Client: The target is a DUF7674 family protein from Rhodocyclales, possibly one domain of it. The site is mostly helical, mixing aromatic, acidic and polar side chains, and the binder is a nanobody.

Target sequence: MQTNAEFFRDARSKFPSLTEKADFHHLKYWGETPSEEQDSYSWFESVARALNSEMKREAYVKETRDFFAYVATILGNSSTEVQNCIDVAFVENLFWEVSPTKAGPYWALLPKSLQELYVDFHHRTPL

Starting nanobody: QVQLVESGGGLVQPRGSLRLSCAASGFTFSYYNMSWYRQAPGKEREMVSTIKGDGSKTNYSDSVKGRFTISRDNAKNTVYLHMNSLKPEDTAVYYCNAGSFGRGPWGQGTQVTVSS

Predicted structure:
């Protein structure tokens, strides 16, 4: 995976249900629907926001696991551009406003490589 | 360590203008969207404006559209808020924020007082 545009397209193709959820949050924050040209990086902030919303509802567990595994695979086989998007746009924003009790099951599903990115930035777990 | 330092606040007359600055350090500034929030006494902190890391997109709350302009200078690690046509209801502590959705980190804030 060489560019955020490729990552954006691939994620949206493979995870259409999550895409719909992320697009809702993106529209709410940025005032317009995401475009590949302008939003391939920031859309992943909206993906994290969408997953956090599902964590608060204690829902979407299997789909979240599958997406976490997908992102961890991309992290291991991608350019610095895409790795930065995963780290800053996605992982840093995970678990925001999710209580420790509700975060626990989803943290347990987060691959170690992504957990390390989170802890490297936040200096704590979400638990 | 991440630091955000707001400046440029003060007392200003209605219809006046101010330019706020937020100096950032301790992180790769261009990677982060930057935002201005404000908090008036007894009210919740509310989003004022946001700008993408590369400056390519901005958004504004309805209460400030057409009056305020957010900008950034990635060479100086600084985000700005140019405030025009100020109203008494703009009186608040203004905070800059790194990231999106109001996550943080936050600066200490700068007071803006619009007094008639």
């Amino acid at each position: 995976m060489q560019t955020n545009a490729e990552f954006f397209r691939d994620a949206r193709s493979k995870f259409p249900s999550l895409t719909e959820k992320a697009d809702f949050h993106h529209l709410k924050y940025w005032g317009e629907t995401p475009s590949e040209e302008q939003d391939s990086y920031s859309w992943f902030e909206s993906v994290a926001r969408a997953l956090n919303s599902e964590m608060k509802r204690e829902a979407y567990v299997k789909e979240t696991r599958d997406f976490f595994a997908y992102v961890a695979t991309i992290l291991g086989n991608s350019s610095t551009e895409v790795q930065n998007c995963i780290d800053v746009a996605f992982v840093e924003n995970l678990f925001w406003e999710v209580s420790p009790t509700k975060a626990g099951p989803y943290w347990a599903l987060l691959p170690k490589s992504l957990q390390e990115l989170y802890v490297d930035f936040h200096h704590r777990t979400p638990l | 360590q991440v630091q955000l330092v707001e400046s440029g606040g003060g007392l200003v007359q209605p219809r006046g203008s101010l330019r706020l600055s937020c100096a950032a350090s301790g992180f790769t500034f261009s990677y982060y969207n930057m935002s201005w929030y404000r908090q008036a006494p007894g009210k919740e902190r509310e989003m004022v404006s946001t700008i993408k890391g590369d400056g390519s997109k901005t958004n504004y709350s309805d209460s400030v559209k057409g009056r305020f302009t957010i900008s950034r200078d990635n060479a100086k690690n600084t985000v700005y808020l140019h405030m025009n046509s100020l109203k008494p209801e703009d009186t608040a502590v203004y905070y800059c924020n790194a990231g999106s959705f109001g996550r943080g980190p936050w600066g200490q804030g700068t007071q803006v007082t619009v007094s008639s």

Consultant: Every structure and binding outcome here comes from prediction, not laboratory measurement. Numbering runs sequentially along each chain rather than by an antibody scheme.

Client: What happens with K52Q, in CDR2?

Consultant: The modelled interface improves greatly, making this the current lead. Lys52 forms a salt bridge with the target's Asp39 and hydrogen bonds to Gln38 and Ser42. Gln52 hydrogen-bonds to Asp39 instead and still lies against Trp30. The binder's Ser56 and Lys57 gain contacts with Gln38, so the shorter, neutral side chain may let the loop settle better.

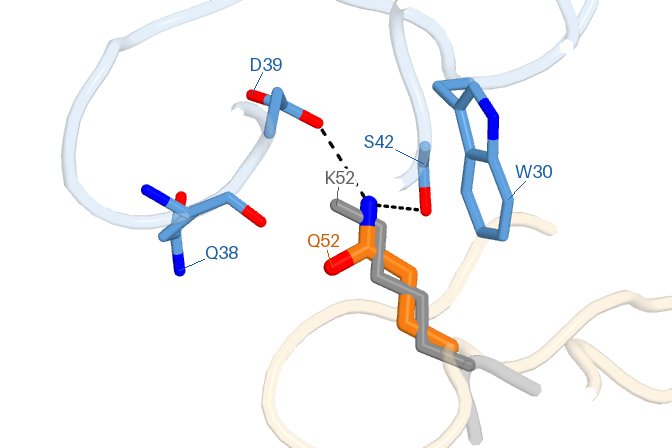
K52Q beside target Trp30, Gln38, Asp39 and Ser42, with the old side chain gray, the new one orange and target residues blue. Only one of the repeated predictions is pictured each time, with dashes for its possible hydrogen bonds; the text follows the consensus of the predictions, so the two can differ.

Client: Building on that, what about Y31K in CDR1?

Consultant: The modelled interface deteriorates. Lysine keeps the hydrogen bonds to the target's Tyr41 and Asn84 but loses tyrosine's contact with Val88. A ring probably covers that hydrophobic spot better than a flexible, charged chain.

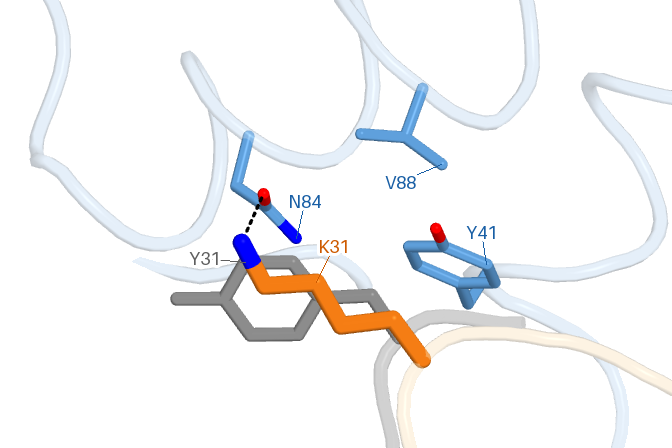
Y31K with target Tyr41, Asn84 and Val88.

Client: And Y32R, next door?

Consultant: This mutation also makes the modelled interface deteriorate. Tyr32 rests on the target's Val88 and Glu92 and hydrogen-bonds to the latter. Arginine keeps Val88 and forms a salt bridge with Glu92, but no longer packs against it, and binder Ser56 loses its bond to Gln38. The charge pair apparently cannot replace the ring's fit.

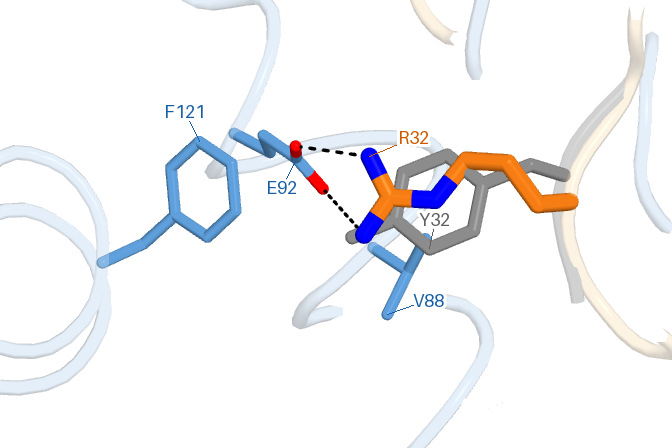
Y32R with target Val88, Glu92 and Phe121.

Client: How does R103L fare in CDR3?

Consultant: The modelled interface deteriorates sharply. Arg103 lies against the target's Trp96, pairs with Glu92 and hydrogen-bonds to Asn93. Leucine can make neither polar interaction, which may be why the variant has no reliable placement.

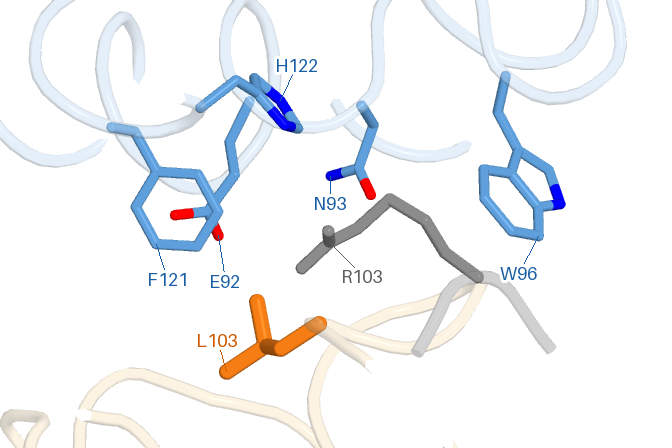
R103L laid onto the earlier pose, with target Glu92, Asn93, Trp96, Phe121 and His122.

Client: What does G99I do in the same loop?

Consultant: It brings a large deterioration in the modelled interface. Gly99 only grazes the target's Tyr29, and with isoleucine the docking becomes uncertain. The contacts don't explain this, though a branched side chain might crowd or stiffen the loop.

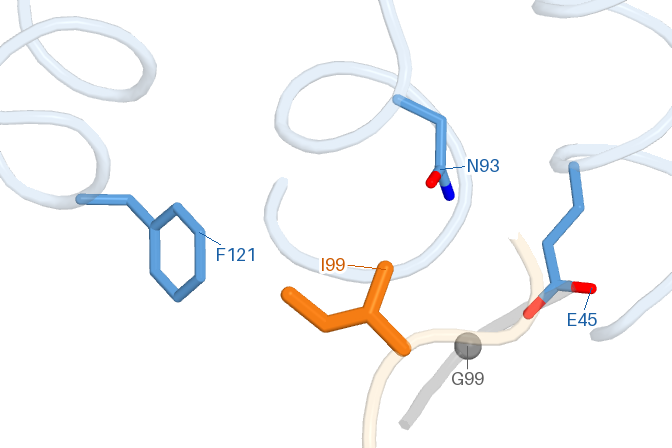
G99I with target Glu45, Asn93 and Phe121.

Client: Suppose the step is R103P?

Consultant: The modelled interface deteriorates. Proline still touches the target's Trp96, but arginine's bonds to Glu92 and Asn93 vanish. Binder Ser100 and Phe101 pick up contacts with Tyr29 and Asn93, while others slip, including Tyr32's packing against Glu92. As with leucine, the missing polar interactions are a likely cost.

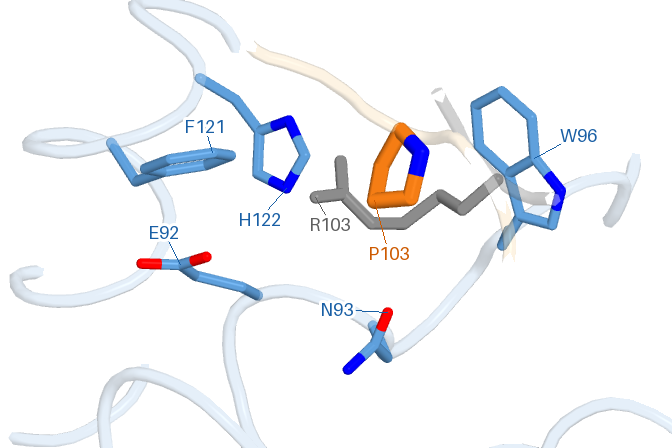
R103P with target Glu92, Asn93, Trp96, Phe121 and His122.

Client: And G102L, one position earlier?

Consultant: The modelled interface deteriorates heavily, leaving no dependable pose. Gly102 merely brushes the target's Trp96, so there is little contact to lose. The loop may need glycine's small size or backbone freedom.

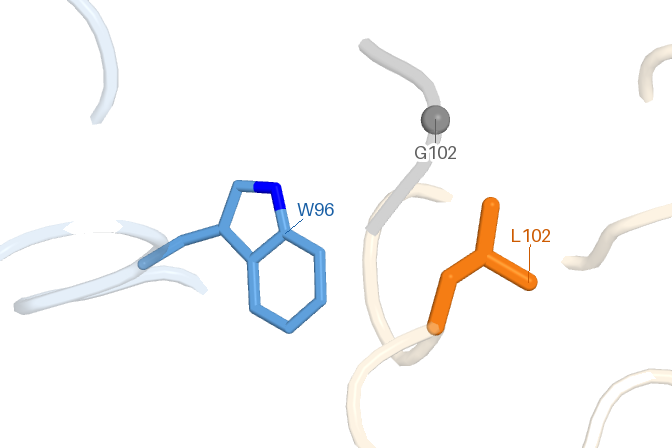
G102L laid onto the earlier pose, with target Trp96.

Client: What about Q52S, F101S and G102I together?

Consultant: Together they make the modelled interface deteriorate severely, and the binder shifts. Ser52 keeps the target's Trp30 but loses the bond to Asp39. Phe101's packing across Tyr29, Glu45, Ser46 and Arg49 gives way to a serine touching Asn93, while Ile102 only skims Trp96 and Phe121. Losing the ring looks costly, but no mutation can be singled out.

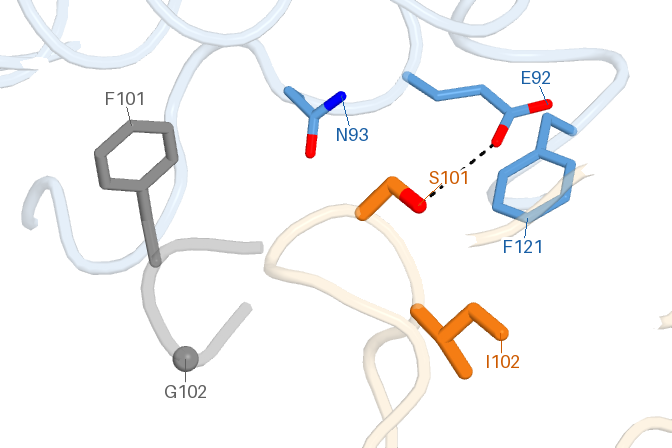
F101S and G102I with target Glu92, Asn93 and Phe121, the old binder laid onto the new pose.

Client: How about combining S30K, Y32R and R103P?

Consultant: The modelled interface deteriorates. Binder position 30 makes no lasting contact as serine or lysine. Arg32 forms a salt bridge with the target's Glu92, while Pro103 gives one up and touches Trp96 and His122. Y32R and R103P are each unfavorable alone, and this combination does not rescue them.

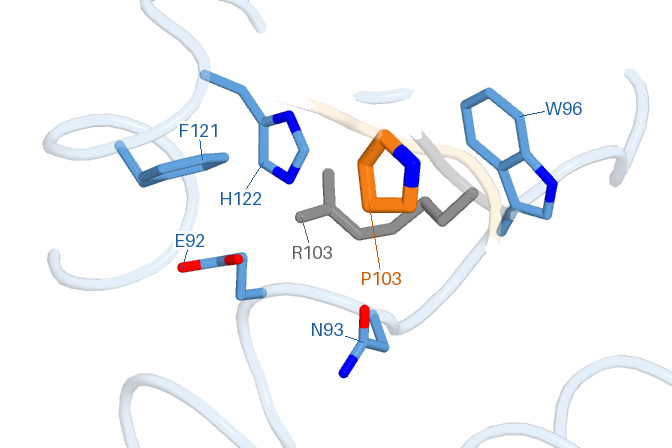
R103P with target Glu92, Asn93, Trp96, Phe121 and His122.

Client: What comes of F101H in CDR3?

Consultant: A steep deterioration of the modelled interface, with no trustworthy pose. Phe101 spreads over the target's Tyr29, Glu45, Ser46 and Arg49. Histidine is also aromatic but smaller and more polar, suggesting that this patch needs a broad, nonpolar face.

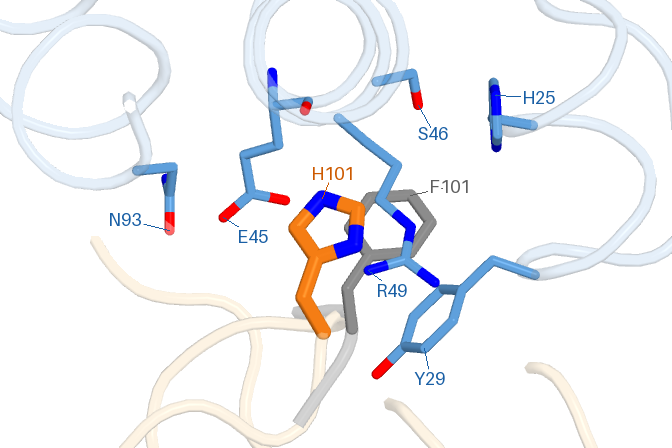
F101H laid onto the earlier pose, with target His25, Tyr29, Glu45, Ser46, Arg49 and Asn93.

Client: And S30K, Y32R and N33Q, all in CDR1?

Consultant: With these three, the modelled interface deteriorates. Lys30 stays out of contact, and Arg32 pairs with the target's Glu92 but loses Val88. Gln33 keeps asparagine's contacts with Trp30 and Glu45 and trades a bond to Ser42 for one to Tyr29, while binder Thr50 loses its own bond to Tyr29. This step cannot separate their effects.

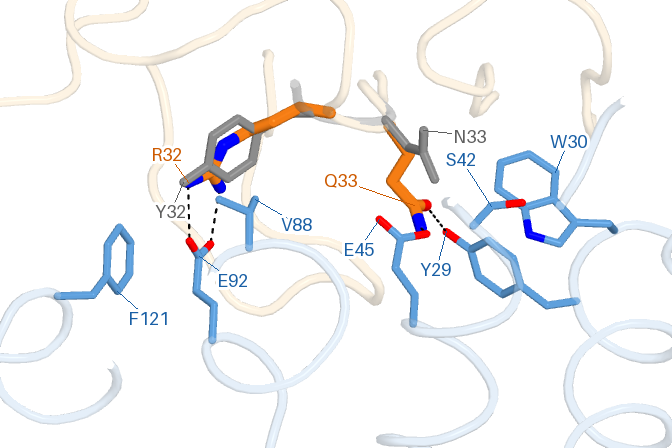
N33Q and Y32R with target Tyr29, Trp30, Ser42, Glu45, Val88, Glu92 and Phe121.

Client: What is the result of Y32W?

Consultant: The modelled interface deteriorates drastically, and the binder cannot be placed with confidence. Tryptophan is bulkier and lacks the hydroxyl that tyrosine can offer the target's Glu92. Taken with Y32R, this suggests that tyrosine's particular shape suits the surface at Val88 and Glu92.

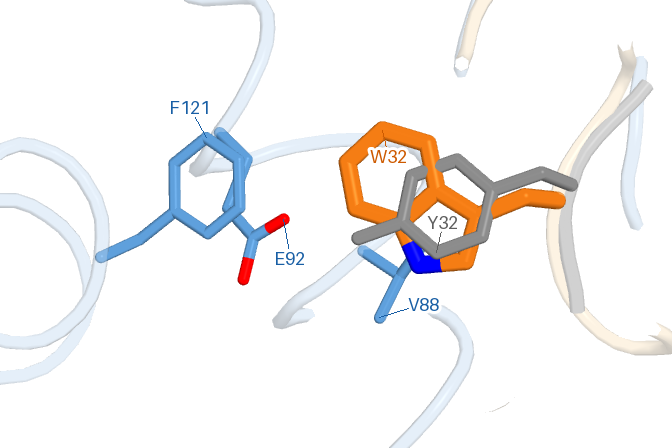
Y32W with target Val88, Glu92 and Phe121.

Client: Back in CDR3, how does S100K do?

Consultant: Here the modelled interface deteriorates by a wide margin, with no clear docking. Ser100 sits against the target's Tyr29 and hydrogen-bonds to Glu45. Lysine could in principle pair with that acid, but is probably too long for the space.

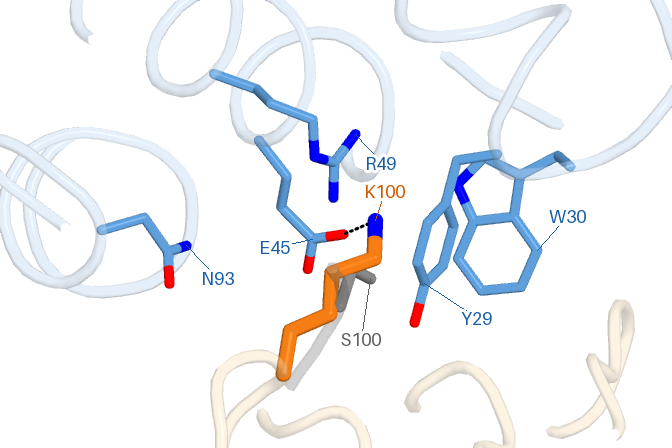
S100K with target Tyr29, Trp30, Glu45, Arg49 and Asn93.

Client: What about T50I and K57R in CDR2, together with S100A?

Consultant: The modelled interface improves, and all three carry forward in the current lead. Ile50 drops threonine's hydrogen bond to the target's Tyr29 but keeps nonpolar contact with Tyr29 and Trp30. Arg57 retains lysine's salt bridges with Glu32 and Asp39, adding a bond to Gln38 and packing against Asp39. Ala100 touches Glu45 without serine's hydrogen bond. Arginine's broader bonding may help, but the credit cannot be divided.

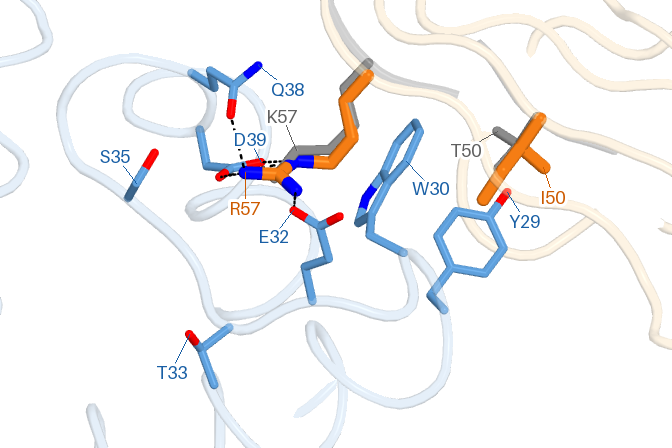
K57R and T50I with target Tyr29, Trp30, Glu32, Thr33, Ser35, Gln38 and Asp39.

Client: From there, what does I50V change?

Consultant: The modelled interface holds about steady, so the current lead keeps isoleucine. Valine touches the same target rings, Tyr29 and Trp30, although binder Gln52 loses a bond to Ser42. Isoleucine's extra carbon seems to matter little.

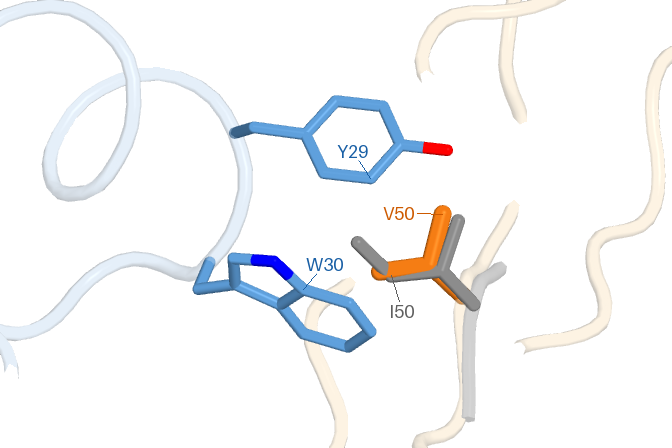
I50V with target Tyr29 and Trp30.

Client: And N33F in CDR1?

Consultant: The modelled interface deteriorates greatly, and no convincing pose emerges. Asn33 lies against the target's Trp30 and hydrogen-bonds to Ser42 and Glu45. Phenylalanine cannot make those bonds and probably crowds this polar spot.

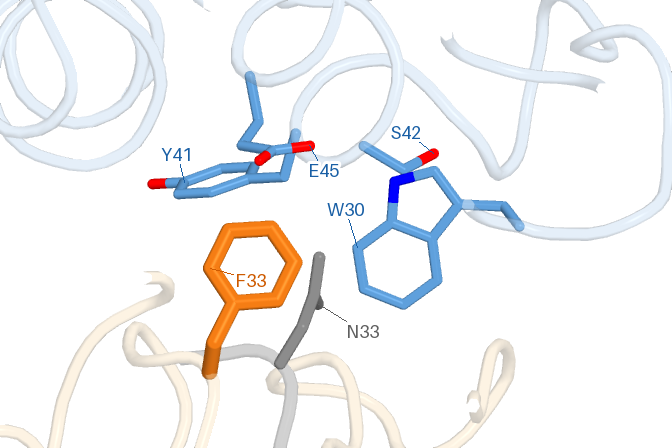
N33F with target Trp30, Tyr41, Ser42 and Glu45.

Client: Where does R57G in CDR2 take the design?

Consultant: To a major deterioration of the modelled interface, with the pose left unresolved. Arg57 spans the target's Trp30, Glu32, Gln38 and Asp39, pairing with both acids. Glycine removes the whole side chain, and with it what looks like an anchor.

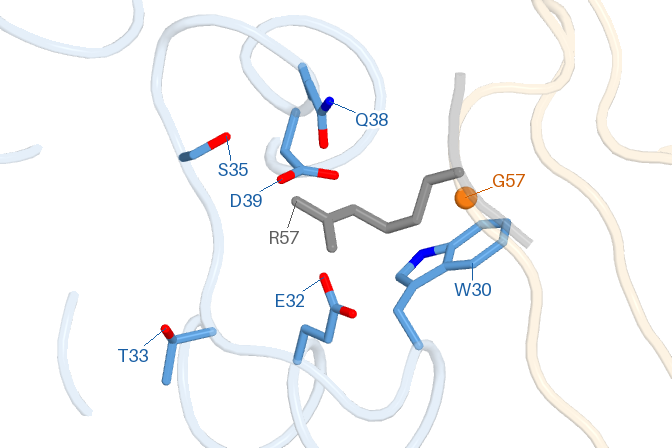
R57G with target Trp30, Glu32, Thr33, Ser35, Gln38 and Asp39.

Client: What happens with N33Q alone?

Consultant: The modelled interface improves, and this becomes the current lead. Gln33 gives up the bond to the target's Ser42, keeps Glu45 and Trp30, and both touches and hydrogen-bonds to Tyr29. The longer amide appears to bridge Tyr29 and Glu45 while staying polar, unlike phenylalanine. Its earlier, unfavorable showing comes alongside S30K and Y32R and on a different lead, so a combination can conceal a useful mutation.

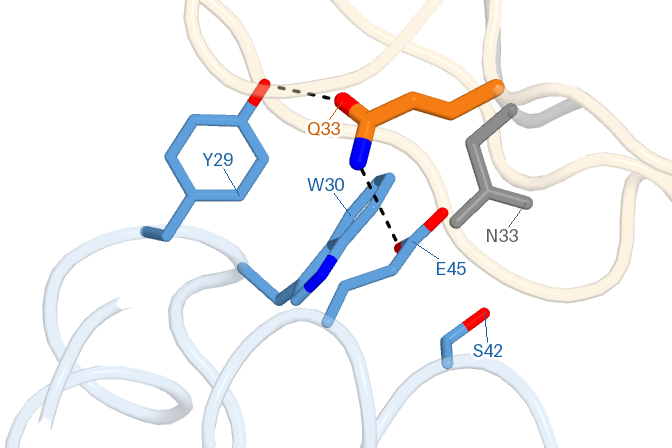
N33Q with target Tyr29, Trp30, Ser42 and Glu45.

Client: Which design is best overall?

Consultant: The current lead, carrying N33Q, T50I, K52Q, K57R and S100A. Its modelled interface is greatly improved over the start and is predicted with confidence.

Final nanobody: QVQLVESGGGLVQPRGSLRLSCAASGFTFSYYQMSWYRQAPGKEREMVSIIQGDGSRTNYSDSVKGRFTISRDNAKNTVYLHMNSLKPEDTAVYYCNAGAFGRGPWGQGTQVTVSS

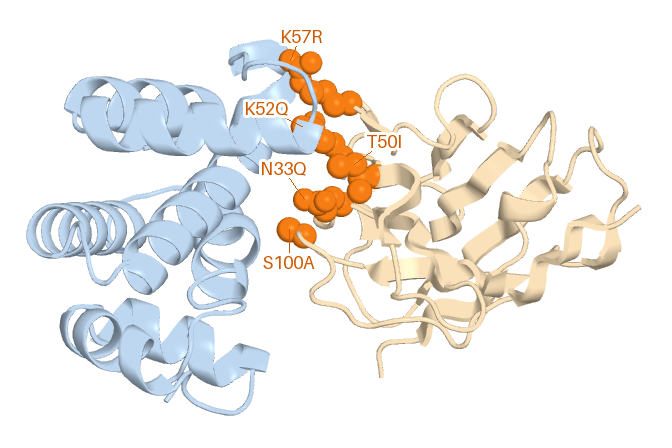
The final complex, with the target pale blue, the binder pale orange and side chains that differ from the start as orange spheres.

Client: So what does this target want from a binder?

Consultant: The predictions favor close packing around the target's Tyr29 and Trp30, with polar partners for the nearby acids. On the binder, that means glutamine at 33 to link Tyr29 and Glu45, isoleucine or valine at 50 against the two rings, and phenylalanine at 101 across Tyr29, Glu45 and Arg49. Near the target's Gln38 and Asp39, they favor neutral glutamine at 52 and a long, basic side chain at 57, arginine in the best design. Toward the target's Val88, Glu92 and Trp96, they favor tyrosines at 31 and 32 and arginine at 103.

They disfavor bulk at binder positions 99, 100 and 102, larger rings at 32 and 33, a smaller polar ring at 101, and removing the charge at 57 or 103. A nearby acid is not reason enough to add a positive charge: at 32, 52 and 100, the predictions prefer a neutral side chain that fits.